The target was a thioredoxin domain-containing protein from Paenibacillaceae: MPLKEITEQELLQSLDSNQERQAVLFFTPMCGTCQVGERMLEVVEATGRSVPLYKLNINYAPKLREQWRIESVPGVAVMQGGELLHKEYAMRSVDHLFEYLREDKLYPV

The starting binder was a nanobody: QVQLVESGGGLVQVGGSLRLSCVVSGSYSGYVLIGWYRQAPGKRREMVADISWSGSIYYAGSVKGRFTISRDNAKKTSYLQMNNVKPEDTGVYYCRLVVDAVYWGQGTQVTVSS

Predicted structure:
């Protein structure tokens, strides 16, 4: 199932109202490595055992780009209630990504 | 070239037991998840149980306490022990493997008779 694309405004509103852990792939449309990373994340999503996954075009995300210092695409950000928990730029493999994105992952507070 | 073959399906009486096996063939060095889904006639395919490479196990609430998933990674095999079966357990049982993609078997029929 394709990742749902969201806007920066939608994500910011979600972070204010939603205390559940979620993750976002930052991408640009003409980025081949982003397409490869997205395909891996589609497999992670298809497990049914991951946090909610979305994608966000970084060209339209100036606030979060600055706030979270998103310096490259593809980049996966894991967050909870507005707090950045993990940033991952290495799209190594599905199992590597699943380790950060599984719904039962414990992050230090 | 990963292929999954389920076996062990058949007719079982209400309250009875049945053991399903899934043998994985092909080359892979590890997996994210291996497990079992089922599909009753006219219903969507639903998760039954899975186990991660590291050994974490999850059961759907409808089968917890009655079904047991296990595996033998050396034999590339997963097992589903179905105990105290109910009519609601009737359906086609599919093995699922997640590696770099999601792989499915062709399914094995389980029919619970009253």
């Amino acid at each position: 199932m394709p990742l749902k694309e969201i806007t920066e405004q939608e994500l910011l509103q979600s972070l204010d109202s939603n205390q559940e852990r979620q993750a976002v792939l930052f991408f640009t449309p003409m980025c081949g490595t982003c397409q490869v990373g997205e395909r891996m994340l589609e497999v992670v999503e298809a497990t049914g055992r991951s946090v909610p996954l979305y994608k966000l075009n970084i060209n339209y995300a100036p606030k979060l780009r600055e706030q979270w210092r998103i310096e490259s695409v593809p980049g996966v950000a894991v967050m909870q209630g507005g707090e950045l928990l993990h940033k991952e730029y290495a799209m190594r493999s599905v199992d590597h990504l699943f380790e950060y994105l599984r719904e039962d992952k414990l992050y230090p507070v | 070239q990963v292929q999954l073959v389920e076996s062990g399906g058949g007719l079982v009486q209400v309250g009875g037991s049945l053991r399903l096996s899934c043998v994985v063939s092909g080359s892979y060095s590890g997996y994210v998840l291996i497990g079992w889904y089922r599909q009753a006639p006219g219903k969507r395919r639903e998760m039954v149980a899975d186990i991660s490479w590291s050994g974490s196990i999850y059961y759907a609430g409808s089968v917890k306490g009655r079904f047991t998933i296990s595996r033998d990674n050396a034999k590339k095999t997963s097992y589903l022990q179905m105990n105290n079966v109910k009519p609601e357990d009737t359906g086609v049982y599919y093995c699922r493997l997640v590696v770099d993609a999601v792989y499915w078997g062709q399914g094995t029929q389980v029919t619970v008779s009253s």

The site comprised the target's helical residues V43, A46, T47, V94, D95, H96, F98 and E99, and its loop residues G48, R49, R102 and D104. Numbering runs sequentially along each chain, without an antibody scheme. All structures and all effects on binding described here were computed, not measured. Each variant was compared with the working design, the best one so far.

Our model estimated that L33T greatly diminished binding. The binder's L33, in CDR1, had rested against target T47 and R49, and the variant had no reliable pose. Threonine is shorter and carries a hydroxyl, which may have suited this contact poorly.

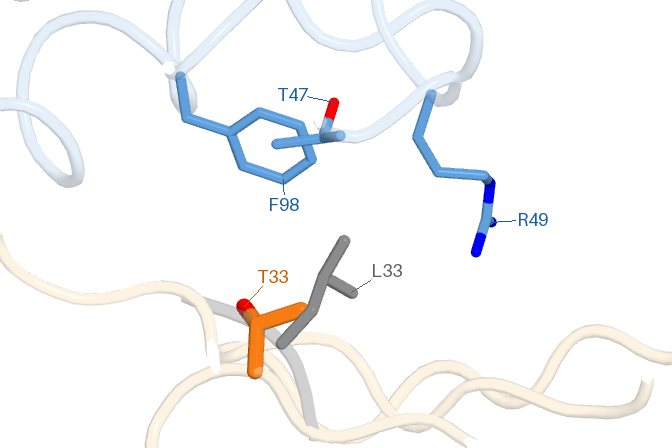
L33T laid onto the earlier pose near target T47, R49 and F98, with the old side chain gray, the new one orange and target residues blue. Here and below, any dashes link polar atoms that lie close in one sampled model; a bond that most other predictions lack is treated as absent in the text.

V98I rendered the binder less potent in the prediction. Its CDR3 valine had packed against target T47, and with isoleucine the placement became uncertain. There may have been little room for an extra carbon.

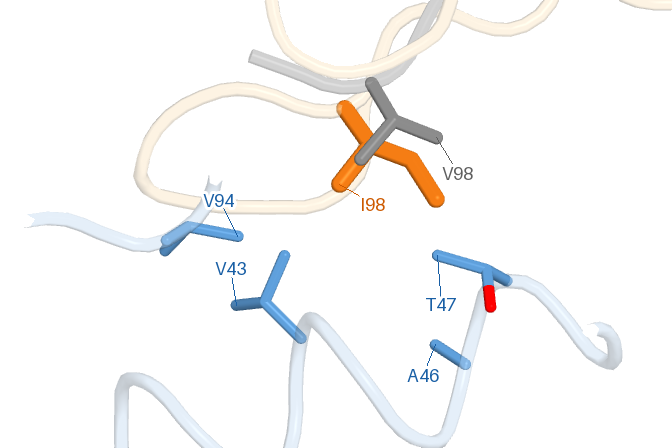
V98I with target V43, A46, T47 and V94.

When L33N was assessed, the binder was predicted to fall far below the working design. No dependable pose replaced leucine's contacts with target T47 and R49. An amide is costly to bury without hydrogen-bond partners, which could explain the loss.

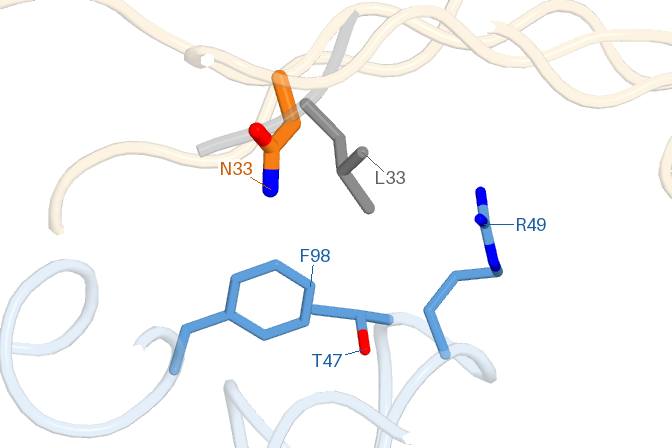
L33N laid onto the earlier pose near target T47, R49 and F98.

With V32L, the modelled complex seemed much more loosely bound. The binder's V32, in CDR1, had nestled against target V94, D95 and F98, whereas the leucine variant could not be placed convincingly. Both residues are nonpolar, so size or shape was the likelier problem.

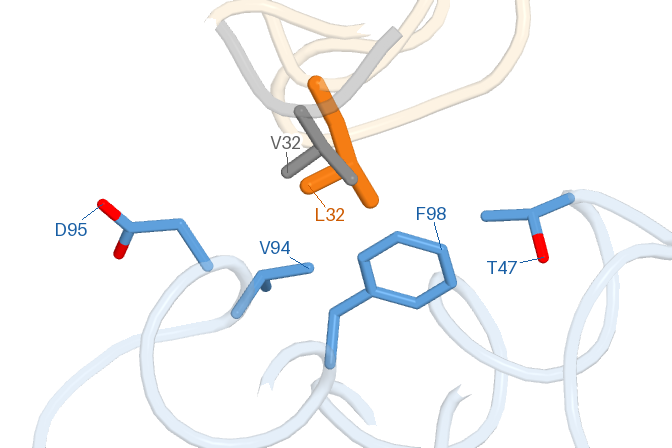
V32L with target T47, V94, D95 and F98.

The model estimated that L33V left binding about the same. Valine kept the contact with target T47 but no longer reached R49. Elsewhere, binder S56 gained a hydrogen bond to target D104, while binder R96 lost one to the T47 backbone. These shifts may have balanced out, and leucine stayed.

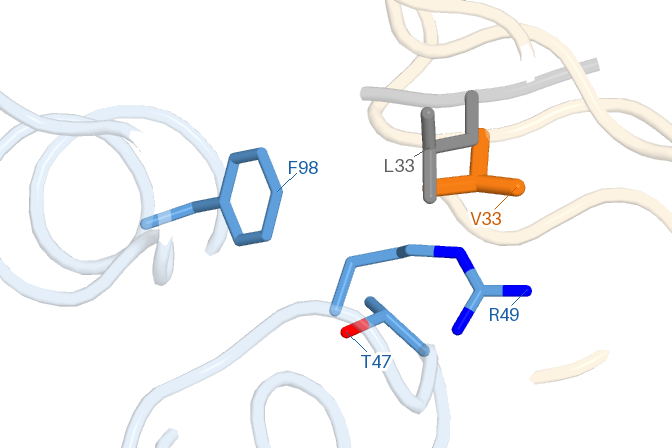
L33V with target T47, R49 and F98.

S56N made the binder more potent in the calculations. This CDR2 serine had no lasting target contact, but asparagine hydrogen-bonded to target E99 and lay against R102. Binder S54 also gained a hydrogen bond to E99. The longer amide, both a donor and an acceptor, probably suited this charged patch. S56N entered the working design.

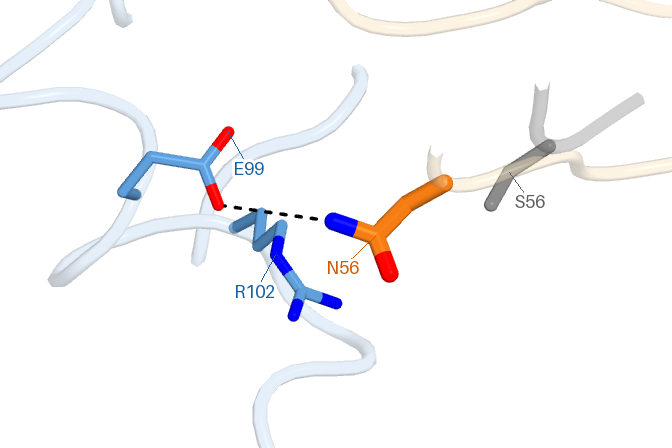
S56N with target E99 and R102.

On assessment, L33K was predicted to underperform the working design badly. Binder L33 now touched target F98 as well as T47 and R49, but lysine gave no credible pose. It would have brought a positive charge to a largely nonpolar contact beside the positive R49.

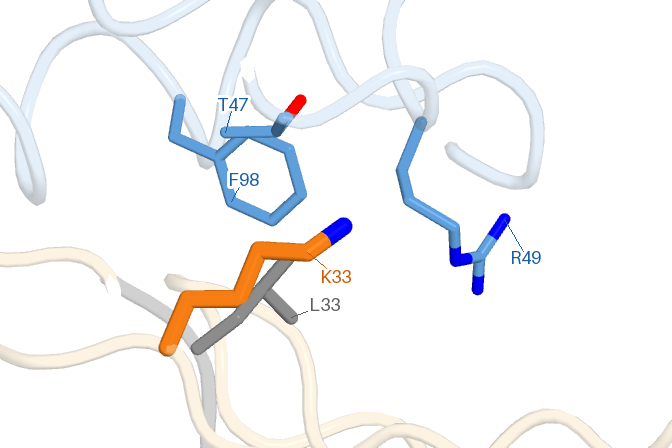
L33K laid onto the earlier pose near target T47, R49 and F98.

With S54R, the computed complex seemed more tightly bound. At this CDR2 position, serine's hydrogen bond to target E99 gave way to arginine packing against the same residue. No salt bridge appeared at this stage, though a positive charge near the target's acidic E99 and D95 may have helped. The substitution was carried forward.

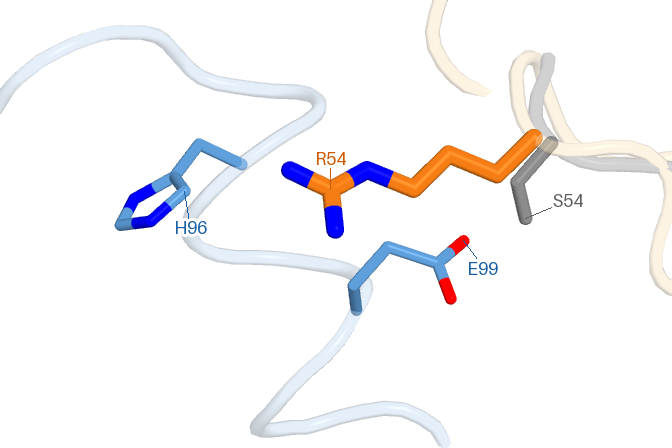
S54R with target H96 and E99.

Our model estimated that R96Q sharply weakened binding. The binder's R96, in CDR3, had hydrogen-bonded to the backbone of target A46 and T47 and packed against T47. Glutamine left the pose unresolved, perhaps because it lacked the reach and charge to engage those backbone carbonyls.

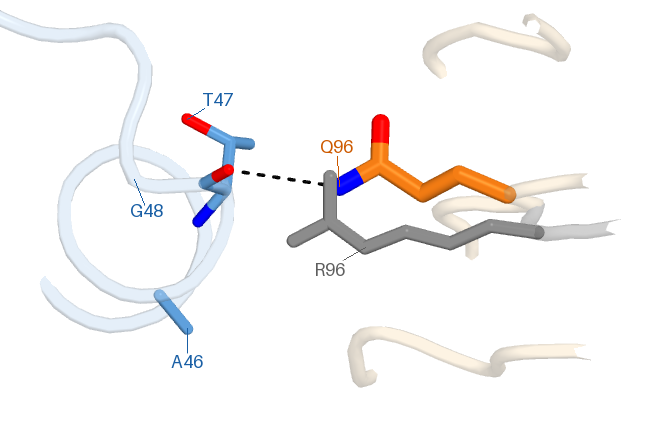
R96Q with target A46, T47 and G48.

L33V, tried again on the updated working design, left predicted potency essentially unchanged. Valine retained target T47 and F98 and again gave up R49, suggesting that this part of leucine's packing was dispensable. Leucine was kept.

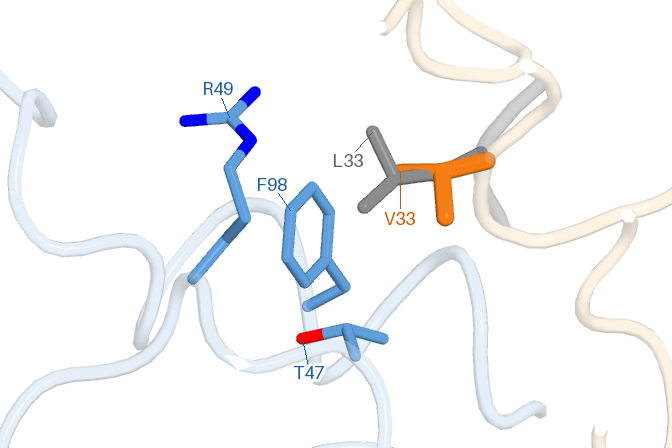
L33V with target T47, R49 and F98.

When L33I was assessed, the binder was expected to perform far worse than the working design. Leucine's packing on target T47, R49 and F98 was replaced by no trustworthy pose. Isoleucine is as nonpolar as leucine and branches like the tolerated valine, so neither property alone accounted for this. Exact shape may have mattered, but the contacts did not show how.

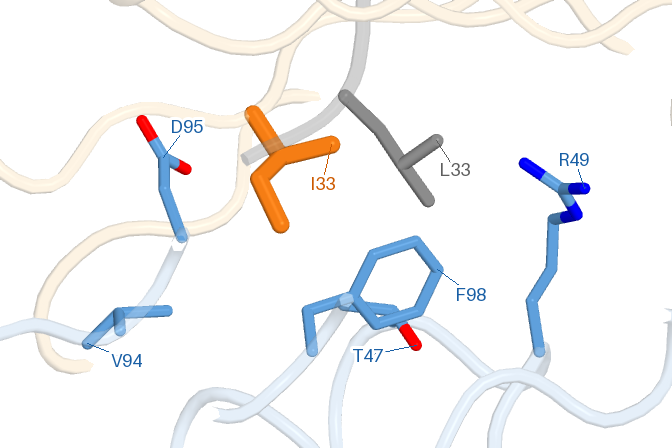
L33I with target T47, R49, V94, D95 and F98.

With D50E, the predicted complex seemed far looser. The binder's D50, in CDR2, had packed against target R49 and formed a salt bridge with it. Glutamate preserved the charge, yet the binder found no clear position, suggesting that the pairing depended on aspartate's shorter length.

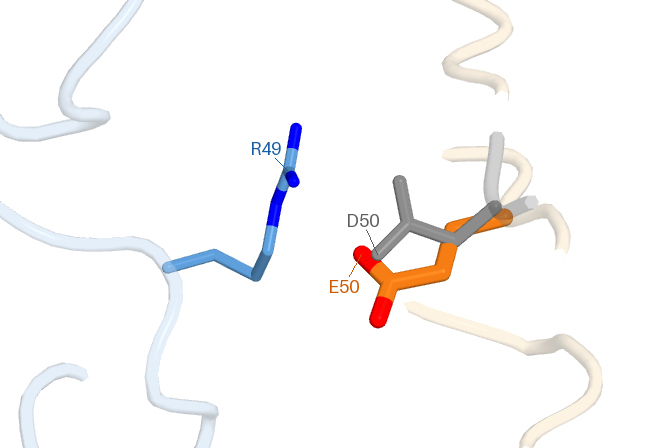
D50E with target R49.

The model estimated that G30N boosted binding. This CDR1 glycine had made no persistent target contact, and asparagine only grazed target D95. So faint a contact hardly explained the gain, although replacing glycine can restrict a loop's flexibility. G30N joined the working design.

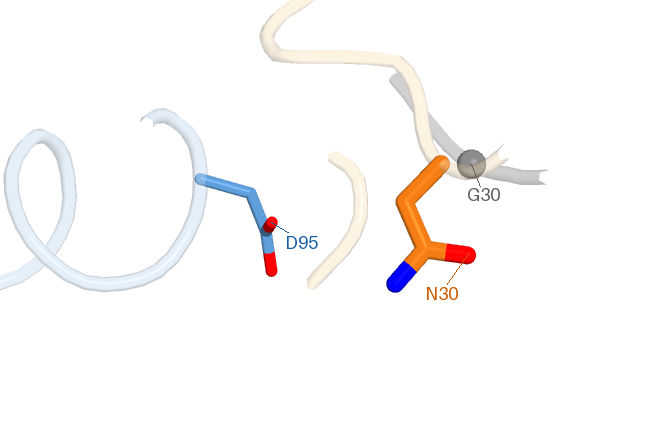
G30N with target D95.

D100P rendered the binder less potent, according to the model. Aspartate and proline each just brushed target V43 from CDR3, but binder V102 lost its packing against target A46. Proline's constrained backbone may have reshaped the loop, and aspartate was retained.

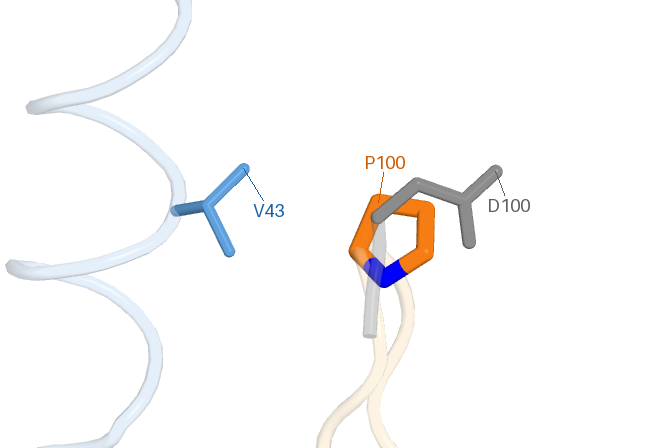
D100P with target V43.

Assessed with R96K, the binder was predicted to perform much like the working design. Lysine kept the hydrogen bond to the target's T47 backbone, but lost the one to A46 and the packing on T47. Binder L33 also lost contact with T47. Set beside R96Q, this suggested that a long, positive donor mattered more than arginine's full set of contacts. Arginine stayed.

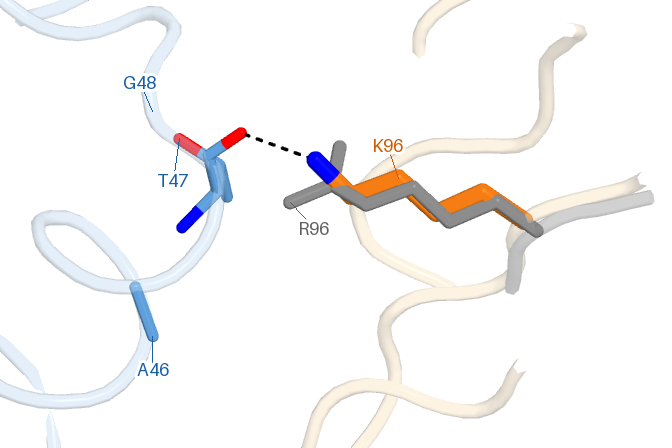
R96K with target A46, T47 and G48.

With Y31F, the modelled complex seemed more loosely bound. Either CDR1 ring made only glancing contact with target D95, but removing the hydroxyl came with wider changes. Binder V32 gained packing on target D95, R54 a salt bridge to E99, and Y58 a hydrogen bond to D104. Meanwhile, binder D50 lost its salt bridge to target R49, S52 its packing on F98, and W53 its packing on D95. The losses apparently outweighed the gains, and tyrosine was kept.

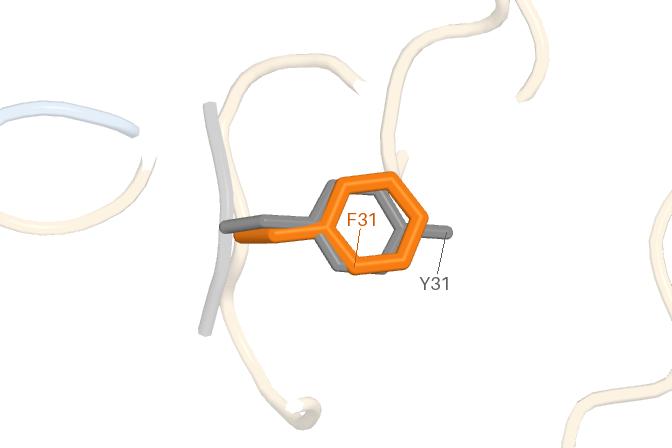
Y31F, with no target residue close enough to be drawn.

The best design overall combined S56N, S54R and G30N, and its predicted binding was far better than that of the starting nanobody: QVQLVESGGGLVQVGGSLRLSCVVSGSYSNYVLIGWYRQAPGKRREMVADISWRGNIYYAGSVKGRFTISRDNAKKTSYLQMNNVKPEDTGVYYCRLVVDAVYWGQGTQVTVSS

Its interface was modelled with confidence. Binder R54 now formed a salt bridge with target D95, and binder N56 hydrogen-bonded to both E99 and R102.

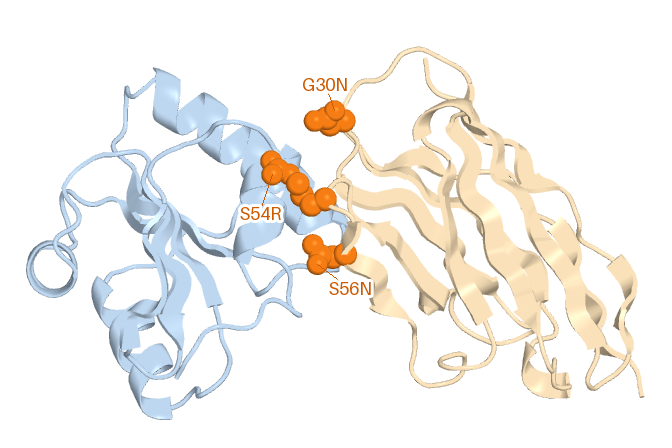
The final complex, with the target pale blue, the binder pale orange and the side chains that differ from the start as orange spheres.

For this target, the predictions favored closely fitted nonpolar side chains against T47, V94 and F98: valine at binder positions 32 and 98, and leucine or valine at 33. Target R49 was best met by the short, acidic D50, with binder M47 and Y58 packing alongside. The target backbone at A46 and T47 called for a long, positive donor at binder position 96, either arginine or lysine. The charged patch of D95, E99 and R102 favored arginine at binder position 54 and asparagine at 56, while asparagine at 30 and tyrosine at 31 were preferred for less clear reasons.

The predictions argued against polar residues or isoleucine at binder position 33, glutamine at 96 and proline at 100. They also disfavored lengthening V32, D50 or V98, where even one extra carbon weakened the computed binding.